# Mutations in a minibinder against a cyanobacterial DUF86 protein

A methionine lies on a helix of the target, a DUF86 domain-containing protein from Cyanobacteriota, within a nonpolar patch bordered by charged side chains. An 87-residue minibinder was modelled against this site. All structures and binding effects were computed, and none was measured.

Target sequence: MPDPNLTLQLLMQIDEAMQRIHWRFENIQTPEDFTRDRSGLDRLDAIAMMLIALGETIKRLDTHLGNRLSDLYPEIDWTAIKGIRNVLAHNYFSIDPEEVYKICSTDLQALANTLTQLRSQF

Starting binder: SYFDMTLEESIEVAEEMAEEADEEDRPIIEKFLEPLRRLAAGDDPDLEAHDEAFDRLIENVSFDIETQGILLIISLKFKEEARRRQQ

Modelled complex:
């Protein structure tokens, strides 16, 4: 049985990362909003850092749970989430605004709902 | 931006973390700094020492998620510089 205290700690860290992403994404309506000015570039970098941390923390959570997330919640592409750092940071740390926008606008709500459901079991 | 830091700037950030850390955590952060400092001094990259020190750091020191993000970026920069030197 996984240690429920570590599970809840990792879920709290994931939740904080998600909240920071949400807050920083709030006024971004197109990928170009990230690159239009310094405020957009700062948001892009801050979101990208939190996405990388999110992916790593989810990897630690899944390892702690016995690698069961894909069995329990097959609707989420857990491999893609765990691999976020490779997507975002690979090419000489050149952050792709379109990829960050796609993740934030399309992928995160389902993840947030799933993690809330998982948290309710502890 | 942390993505734009040089290796030397990354070392400065991690040194600040060590300076602010309590006595239990400081040696673990210093162990993470050792491979970074050697790489910056022109030594061949020591990927095994880096990976071991990074794993110990993340597993044994309690950081908030933003600080964990910064450490992840520093680790990625070490690995990118190491790859660059092998080419």
């Amino acid at each position: 049985m996984p240690d429920p205290n570590l599970t809840l700690q990792l879920l709290m860290q994931i939740d904080e990362a998600m909240q920071r992403i949400h807050w920083r994404f709030e006024n971004i309506q197109t990928p170009e909003d990230f690159t239009r000015d310094r405020s957009g570039l700062d948001r892009l970098d801050a979101i990208a850092m939190m996405l990388i941390a999110l992916g790593e923390t989810i990897k630690r959570l899944d390892t702690h749970l016995g690698n069961r997330l894909s069995d329990l919640y097959p609707e989420i592409d857990w491999t893609a989430i765990k691999g976020i750092r490779n997507v975002l940071a690979h090419n000489y740390f050149s952050i792709d605004p379109e990829e960050v926008y796609k993740i934030c606008s399309t992928d995160l709500q389902a993840l947030a709902n799933t993690l809330t459901q998982l948290r309710s079991q502890f | 931006s942390y993505f734009d830091m040089t290796l030397e700037e990354s070392i400065e950030v991690a040194e600040e973390m060590a300076e602010e850390a309590d006595e239990e955590d400081r040696p673990i952060i210093e162990k993470f700094l050792e491979p970074l400092r050697r790489l910056a001094a022109g030594d061949d990259p020591d990927l095994e020492a880096h990976d071991e020190a990074f794993d110990r750091l993340i597993e044994n020191v309690s950081f908030d998620i933003e600080t964990q993000g910064i450490l992840l970026i520093i680790s990625l920069k070490f690995k990118e510089e190491a790859r660059r030197r092998q080419q």

In the starting model, binder F3 lay against that methionine, M49, and target D45, A48, I52, F93 and I95. The binder's fourth helix ran from target E16 and R20 across to R85 and F93. Each candidate was compared with the template, the best design at that point.

## F3R/L76F

Judged against the template, F3R/L76F conferred greatly diminished predicted binding. Binder R3 formed a salt bridge with target D45 and hydrogen-bonded to the F93 backbone, but gave up the phenylalanine's packing on A48, M49, I52 and I95. Binder F76 traded target R85 and F93 for I52 and A89. The polar gains probably could not repay the lost nonpolar packing.

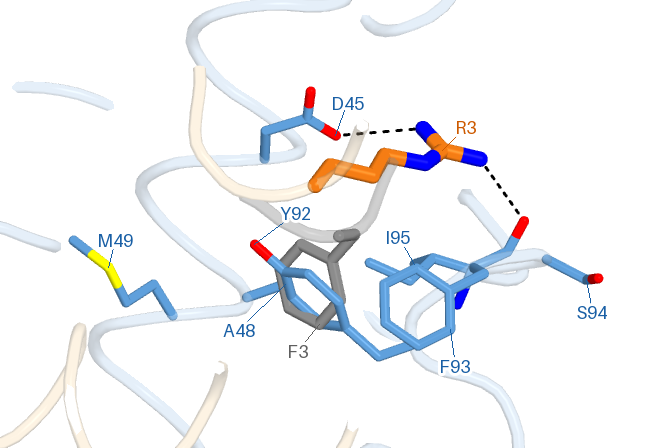
F3R near target D45, M49 and F93, with the old side chain gray, the new one orange and target residues blue. Throughout, dashed lines are the polar contacts of just the one model drawn; a bond that most other predictions lack is treated as absent in the text.

## F3N/I65Q/I70V

The binder next received F3N/I65Q/I70V, and the computed outcome was a steep decline. No reliable pose emerged. Binder F3 and I70 had touched target M49, while I65 had covered E16, A17, M50 and A53. Making two separate hydrophobic contacts polar may have left too little to anchor the binder.

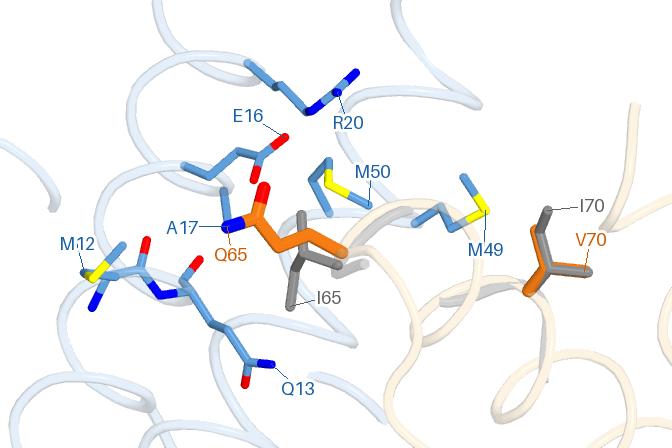
I65Q/I70V laid onto the earlier design's pose, near target A17, M49 and M50.

## I58M/L76M

The model indicated that I58M/L76M strengthened the interface. Binder M76 kept the leucine's contacts with target R85 and F93 and added I52, whereas M58 largely withdrew from target R60. A flexible, unbranched side chain may have fitted better at 76, although neither mutation was tested alone. This candidate became the template.

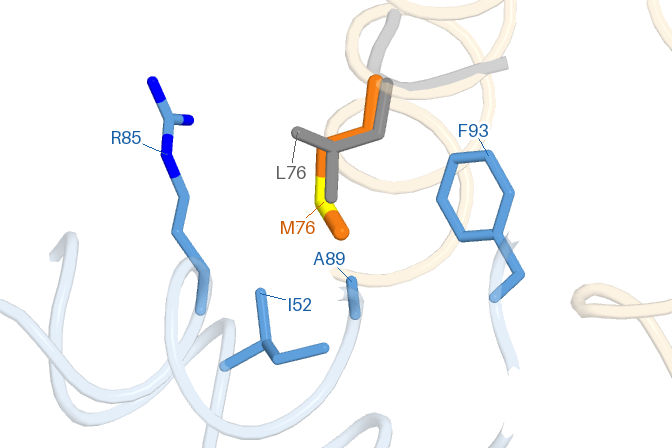
L76M among target I52, R85, A89 and F93.

## E59Q/L72G/K79Y

Carrying E59Q/L72G/K79Y, the binder was predicted to bind better than the template. Binder E59 had made no steady contact, but Q59 packed on target R60 and T63, with a backbone hydrogen bond to R60. Binder G72 surrendered the leucine's packing on target I52, A53 and E56, and Y79 only grazed R85 and F93.

Meanwhile, binder F54 gained target E56 and R85, and M58 gained E56, although the salt bridge from binder E66 to target R24 disappeared. Removing the leucine may have let the third helix settle closer. All three mutations were carried forward.

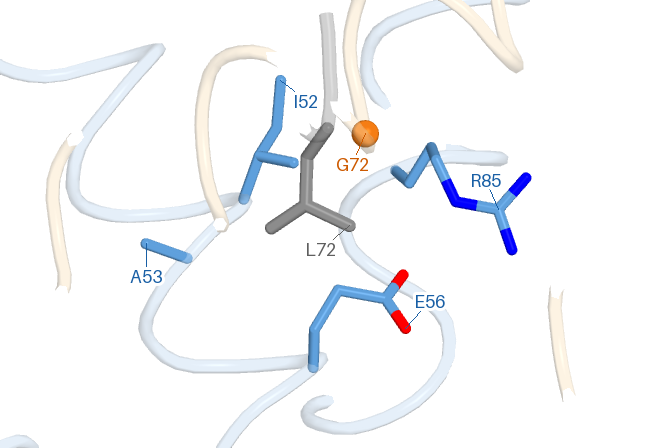
L72G facing target I52, A53, E56 and R85.

## S1M/F63Q/E66D

For S1M/F63Q/E66D, predicted binding was much weaker than the template's. Binder M1 lacked the serine's hydrogen bond to target D45, and binder V61 lost its backbone bond to target R60. Those losses perhaps outweighed a salt bridge gained between binder D66 and target R20. Binder Q63 retained the backbone bond to target Q13.

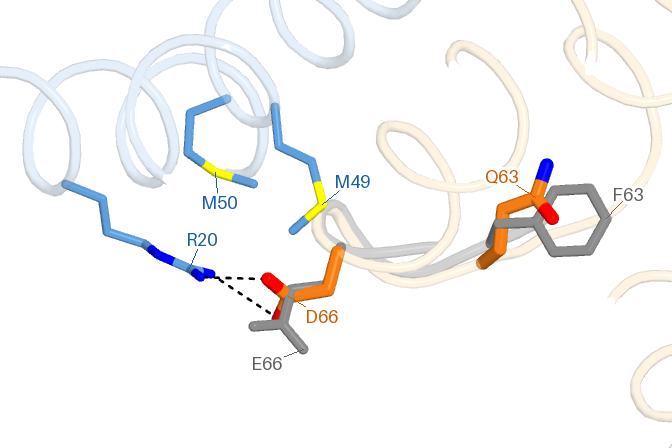
E66D and F63Q, with target R20, M49 and M50.

## Q59D/E80D

Relative to the template, Q59D/E80D sharply reduced modelled binding. Binder D59 scarcely reached target R60, and positions 59 and 61 both lost their backbone bonds to it. Binder D80 moved from target F93 to Y92. Although aspartate complements arginine in charge, it was probably too short to reproduce the glutamine's packing.

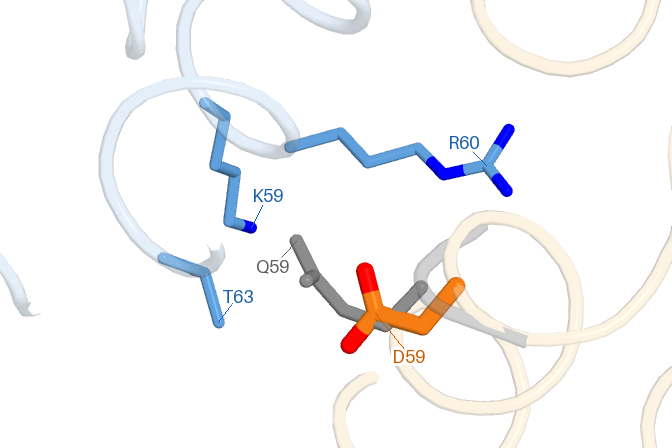
Q59D beside target K59, R60 and T63.

## F54Y/Q68I

With F54Y/Q68I introduced, the predicted outcome was an improvement. Binder Y54 kept the ring's packing on target E56 and R85, and its hydroxyl allowed a new hydrogen bond to E56. Binder I68 exchanged the glutamine's hydrogen bonds to target Q13 and T57 for packing on A53 and E56, plausibly a better match for the small nonpolar alanine. The pair entered the template, with their separate contributions unresolved.

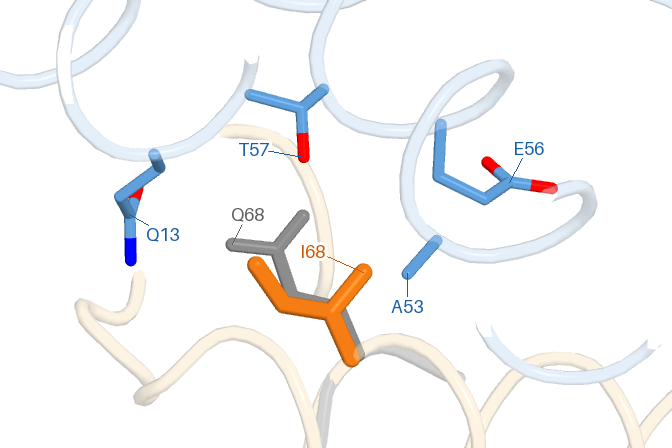
Q68I near target Q13, A53, E56 and T57.

## Y54A/F63N

According to the model, Y54A/F63N severely weakened the interface. Binder A54 lost the tyrosine's hydrogen bond to target E56 and its packing on E56 and R85. Binder N63 kept the backbone bond to target Q13 and added a hydrogen bond to Q9, so the missing ring was the likelier cause.

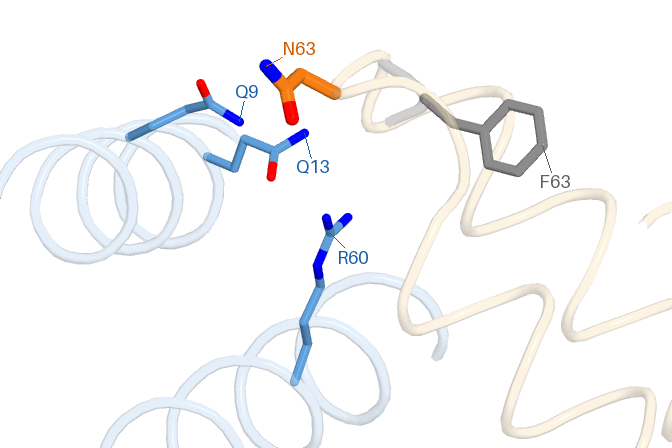
F63N with target Q9, Q13 and R60.

## D64P/E80A

The candidate bearing D64P/E80A was expected to bind about as well as the template, which was retained. Binder P64, like the aspartate, only brushed target Q13. Binder A80 still packed on target F93 and added Y92, suggesting that this contact did not need a charged side chain.

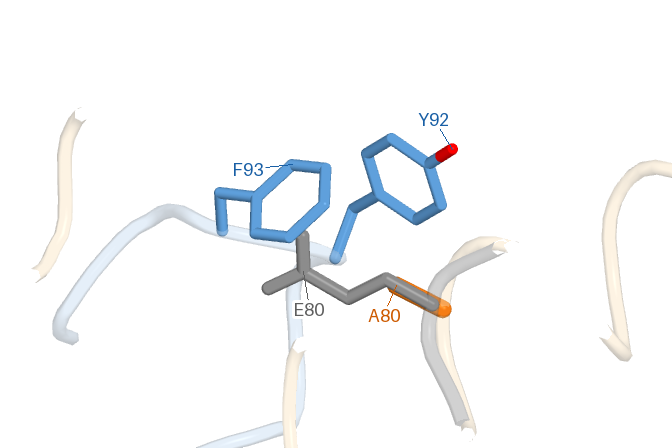
E80A against target Y92 and F93.

## G69L/I73W/S75Q

For G69L/I73W/S75Q, computed binding fell far below the template's, and the binder could not be placed with confidence. Binder G69 had lightly touched target M49, I52 and A53, I73 had packed on M49, and S75 had hydrogen-bonded to R85. Each replacement was larger and may have crowded the closely approaching helices.

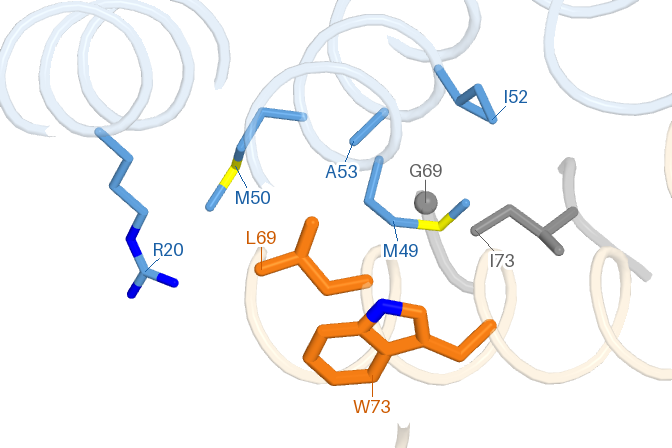
G69L and I73W facing target M49, I52 and A53.

## F3L/Y54T/I70V

Against the template, F3L/Y54T/I70V conferred a large loss of predicted binding. Binder L3 held target D45, A48 and I95 but no longer reached M49 or I52. Binder T54 lost target E56 and only skimmed R85. Packing by binder V70 on target M49 apparently could not offset the removal of both aromatic rings.

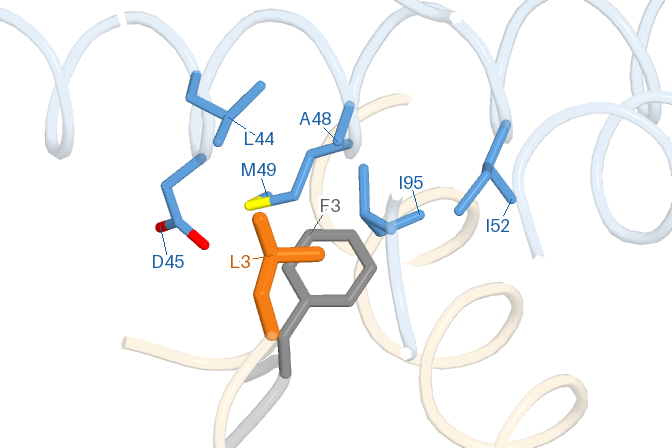
F3L among target D45, A48, M49, I52 and I95.

## S62Q/I68V

After S62Q/I68V, the modelled outcome was essentially no change, and the template stood. Binder V68 packed on target A53 and E56 as isoleucine had, so a smaller branched residue seemed sufficient. Binder Q62 replaced a faint contact with target R60 by a hydrogen bond to Q9, without evident net benefit.

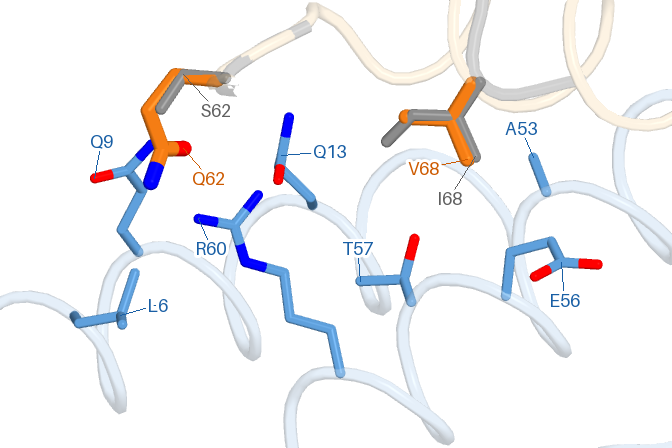
I68V and S62Q, with target Q9, A53, E56 and R60.

## Y54L/E66R/G69R

The model suggested that Y54L/E66R/G69R greatly weakened the interface, and it yielded no dependable pose. Binder E66 had formed a salt bridge with target R20, which an arginine would probably repel. Binder R69 put bulk and charge where glycine had faced target M49, I52 and A53, while L54 lacked the hydroxyl to bond with target E56. Any of these could have contributed.

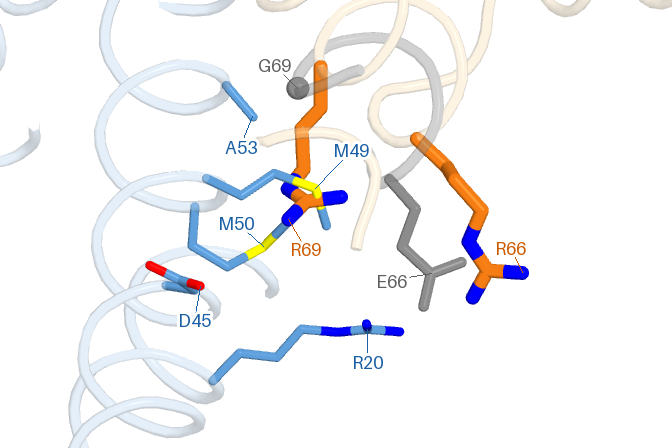
G69R and E66R laid onto the earlier design's pose, near target R20, M49 and A53.

## F3L/I65H

With F3L/I65H, the binder was predicted to bind far worse than the template. Binder L3 lost target A48, M49 and I52. Binder H65 preserved the isoleucine's contacts and hydrogen-bonded to the target Q13 backbone, but binder V61 and F63 lost their backbone bonds to R60 and Q13. Both a poorly filled patch and a shifted loop were plausible causes.

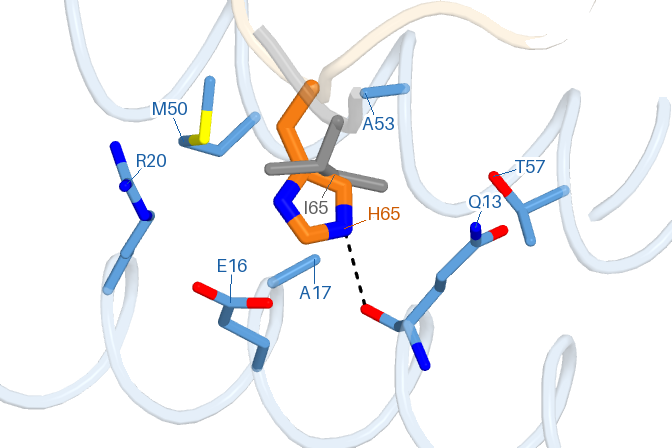
I65H among target Q13, E16, A17, M50 and A53.

## N60W/V61W/I68F

For N60W/V61W/I68F, expected binding was greatly reduced. Binder W60 remained marginal to target R60, W61 lost the valine's backbone bond to it, and F68 kept target A53 but lost E56. The added rings found no new partners and may have disturbed the fit.

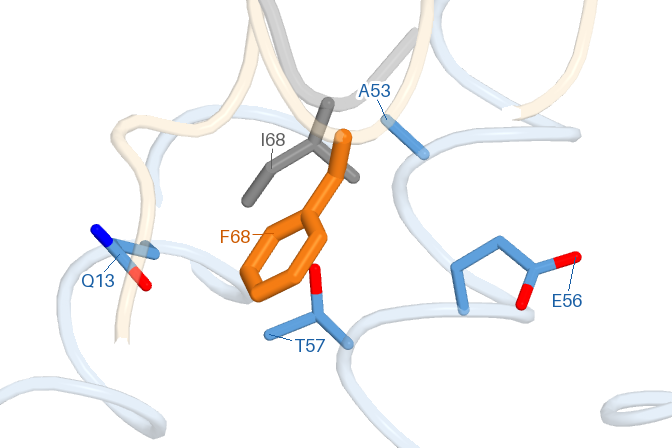
I68F near target A53, E56 and T57.

## M58L/V61E/E80Q

Compared with the template, M58L/V61E/E80Q gave far poorer modelled binding. Binder L58 kept target E56 and gained a backbone bond to R60, while E61 left R60 for target L6 and Q9. Binder Q59 stopped packing on target R60 and T63, I68 lost E56, and Q80 moved from F93 to Y92. The pattern suggested an unfavorable shift around the loop.

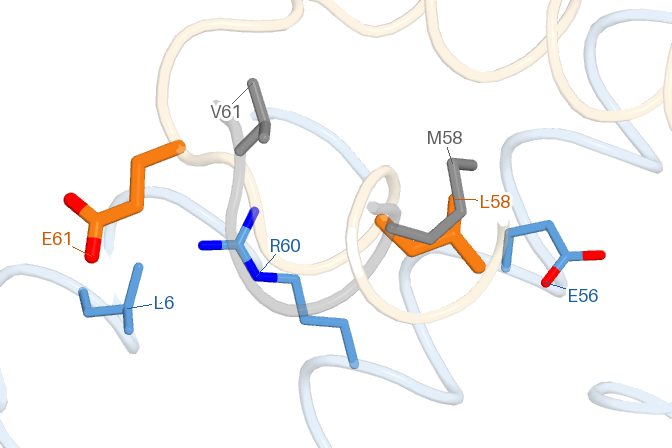
M58L and V61E, with target L6, E56 and R60.

## V61E/F63Q

The predicted outcome of V61E/F63Q was a decline. Binder Q63 preserved the backbone bond to target Q13, but E61 lost the valine's bond to R60 and formed no salt bridge in its place. Binder Q59 also lost target R60 and T63, suggesting that the loop's shape mattered more than an added complementary charge.

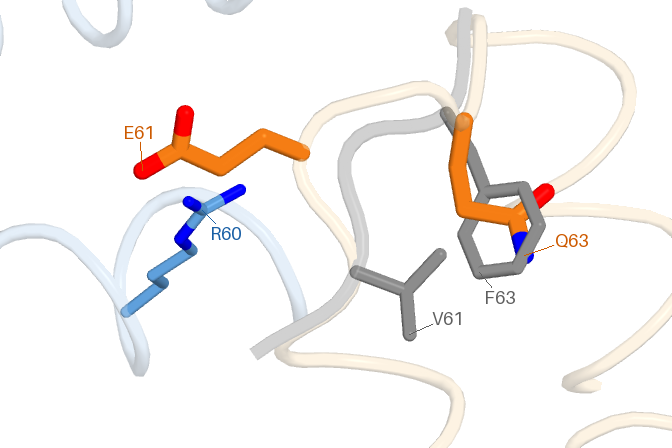
F63Q and V61E, with target R60.

## The design carrying F54Y/I58M/E59Q/Q68I/L72G/L76M/K79Y

The best design was the template established by F54Y/Q68I. It was predicted to bind far better than the starting binder, and its interface was modelled with confidence.

Final binder: SYFDMTLEESIEVAEEMAEEADEEDRPIIEKFLEPLRRLAAGDDPDLEAHDEAYDRLMQNVSFDIETIGILGIISMKFYEEARRRQQ

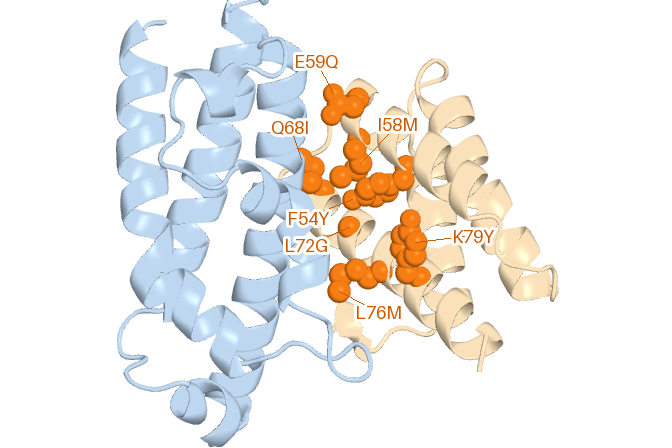
The final complex, with the target pale blue, the binder pale orange and side chains that differ from the start as orange spheres.

## What the predictions favored at this site

Because mutations came in groups, these preferences remain inferences. The predictions favored nonpolar cover along the target's central helix: binder F3 over A48, M49, I52 and I95, I73 on M49, and I65 on A17 and M50. Isoleucine or valine suited binder position 68, against target A53 and E56. Glycine at 69 and 72 appeared to permit a close approach. Near target R85, the favored binder residues were tyrosine at 54, which also hydrogen-bonded to E56, and methionine at 76.

Polar contacts framed this packing, with binder S1 bonded to target D45, S75 to R85, and salt bridges joining binder E66 to target R20 and binder D55 to target K59. The predictions also favored glutamine at binder position 59 and valine at 61, with backbone bonds to target R60, and every candidate that lost the bond from 61 fared worse. Binder positions 62 and 64 seemed more tolerant, as did 80 while it still reached target F93.

The predictions argued against replacing F3, removing the ring at 54, enlarging 68 or 69, placing a positive charge opposite target R20, or putting acidic residues at binder positions 59 and 61. New polar bonds did not rescue candidates that gave up the main packing or the loop's hold on target R60.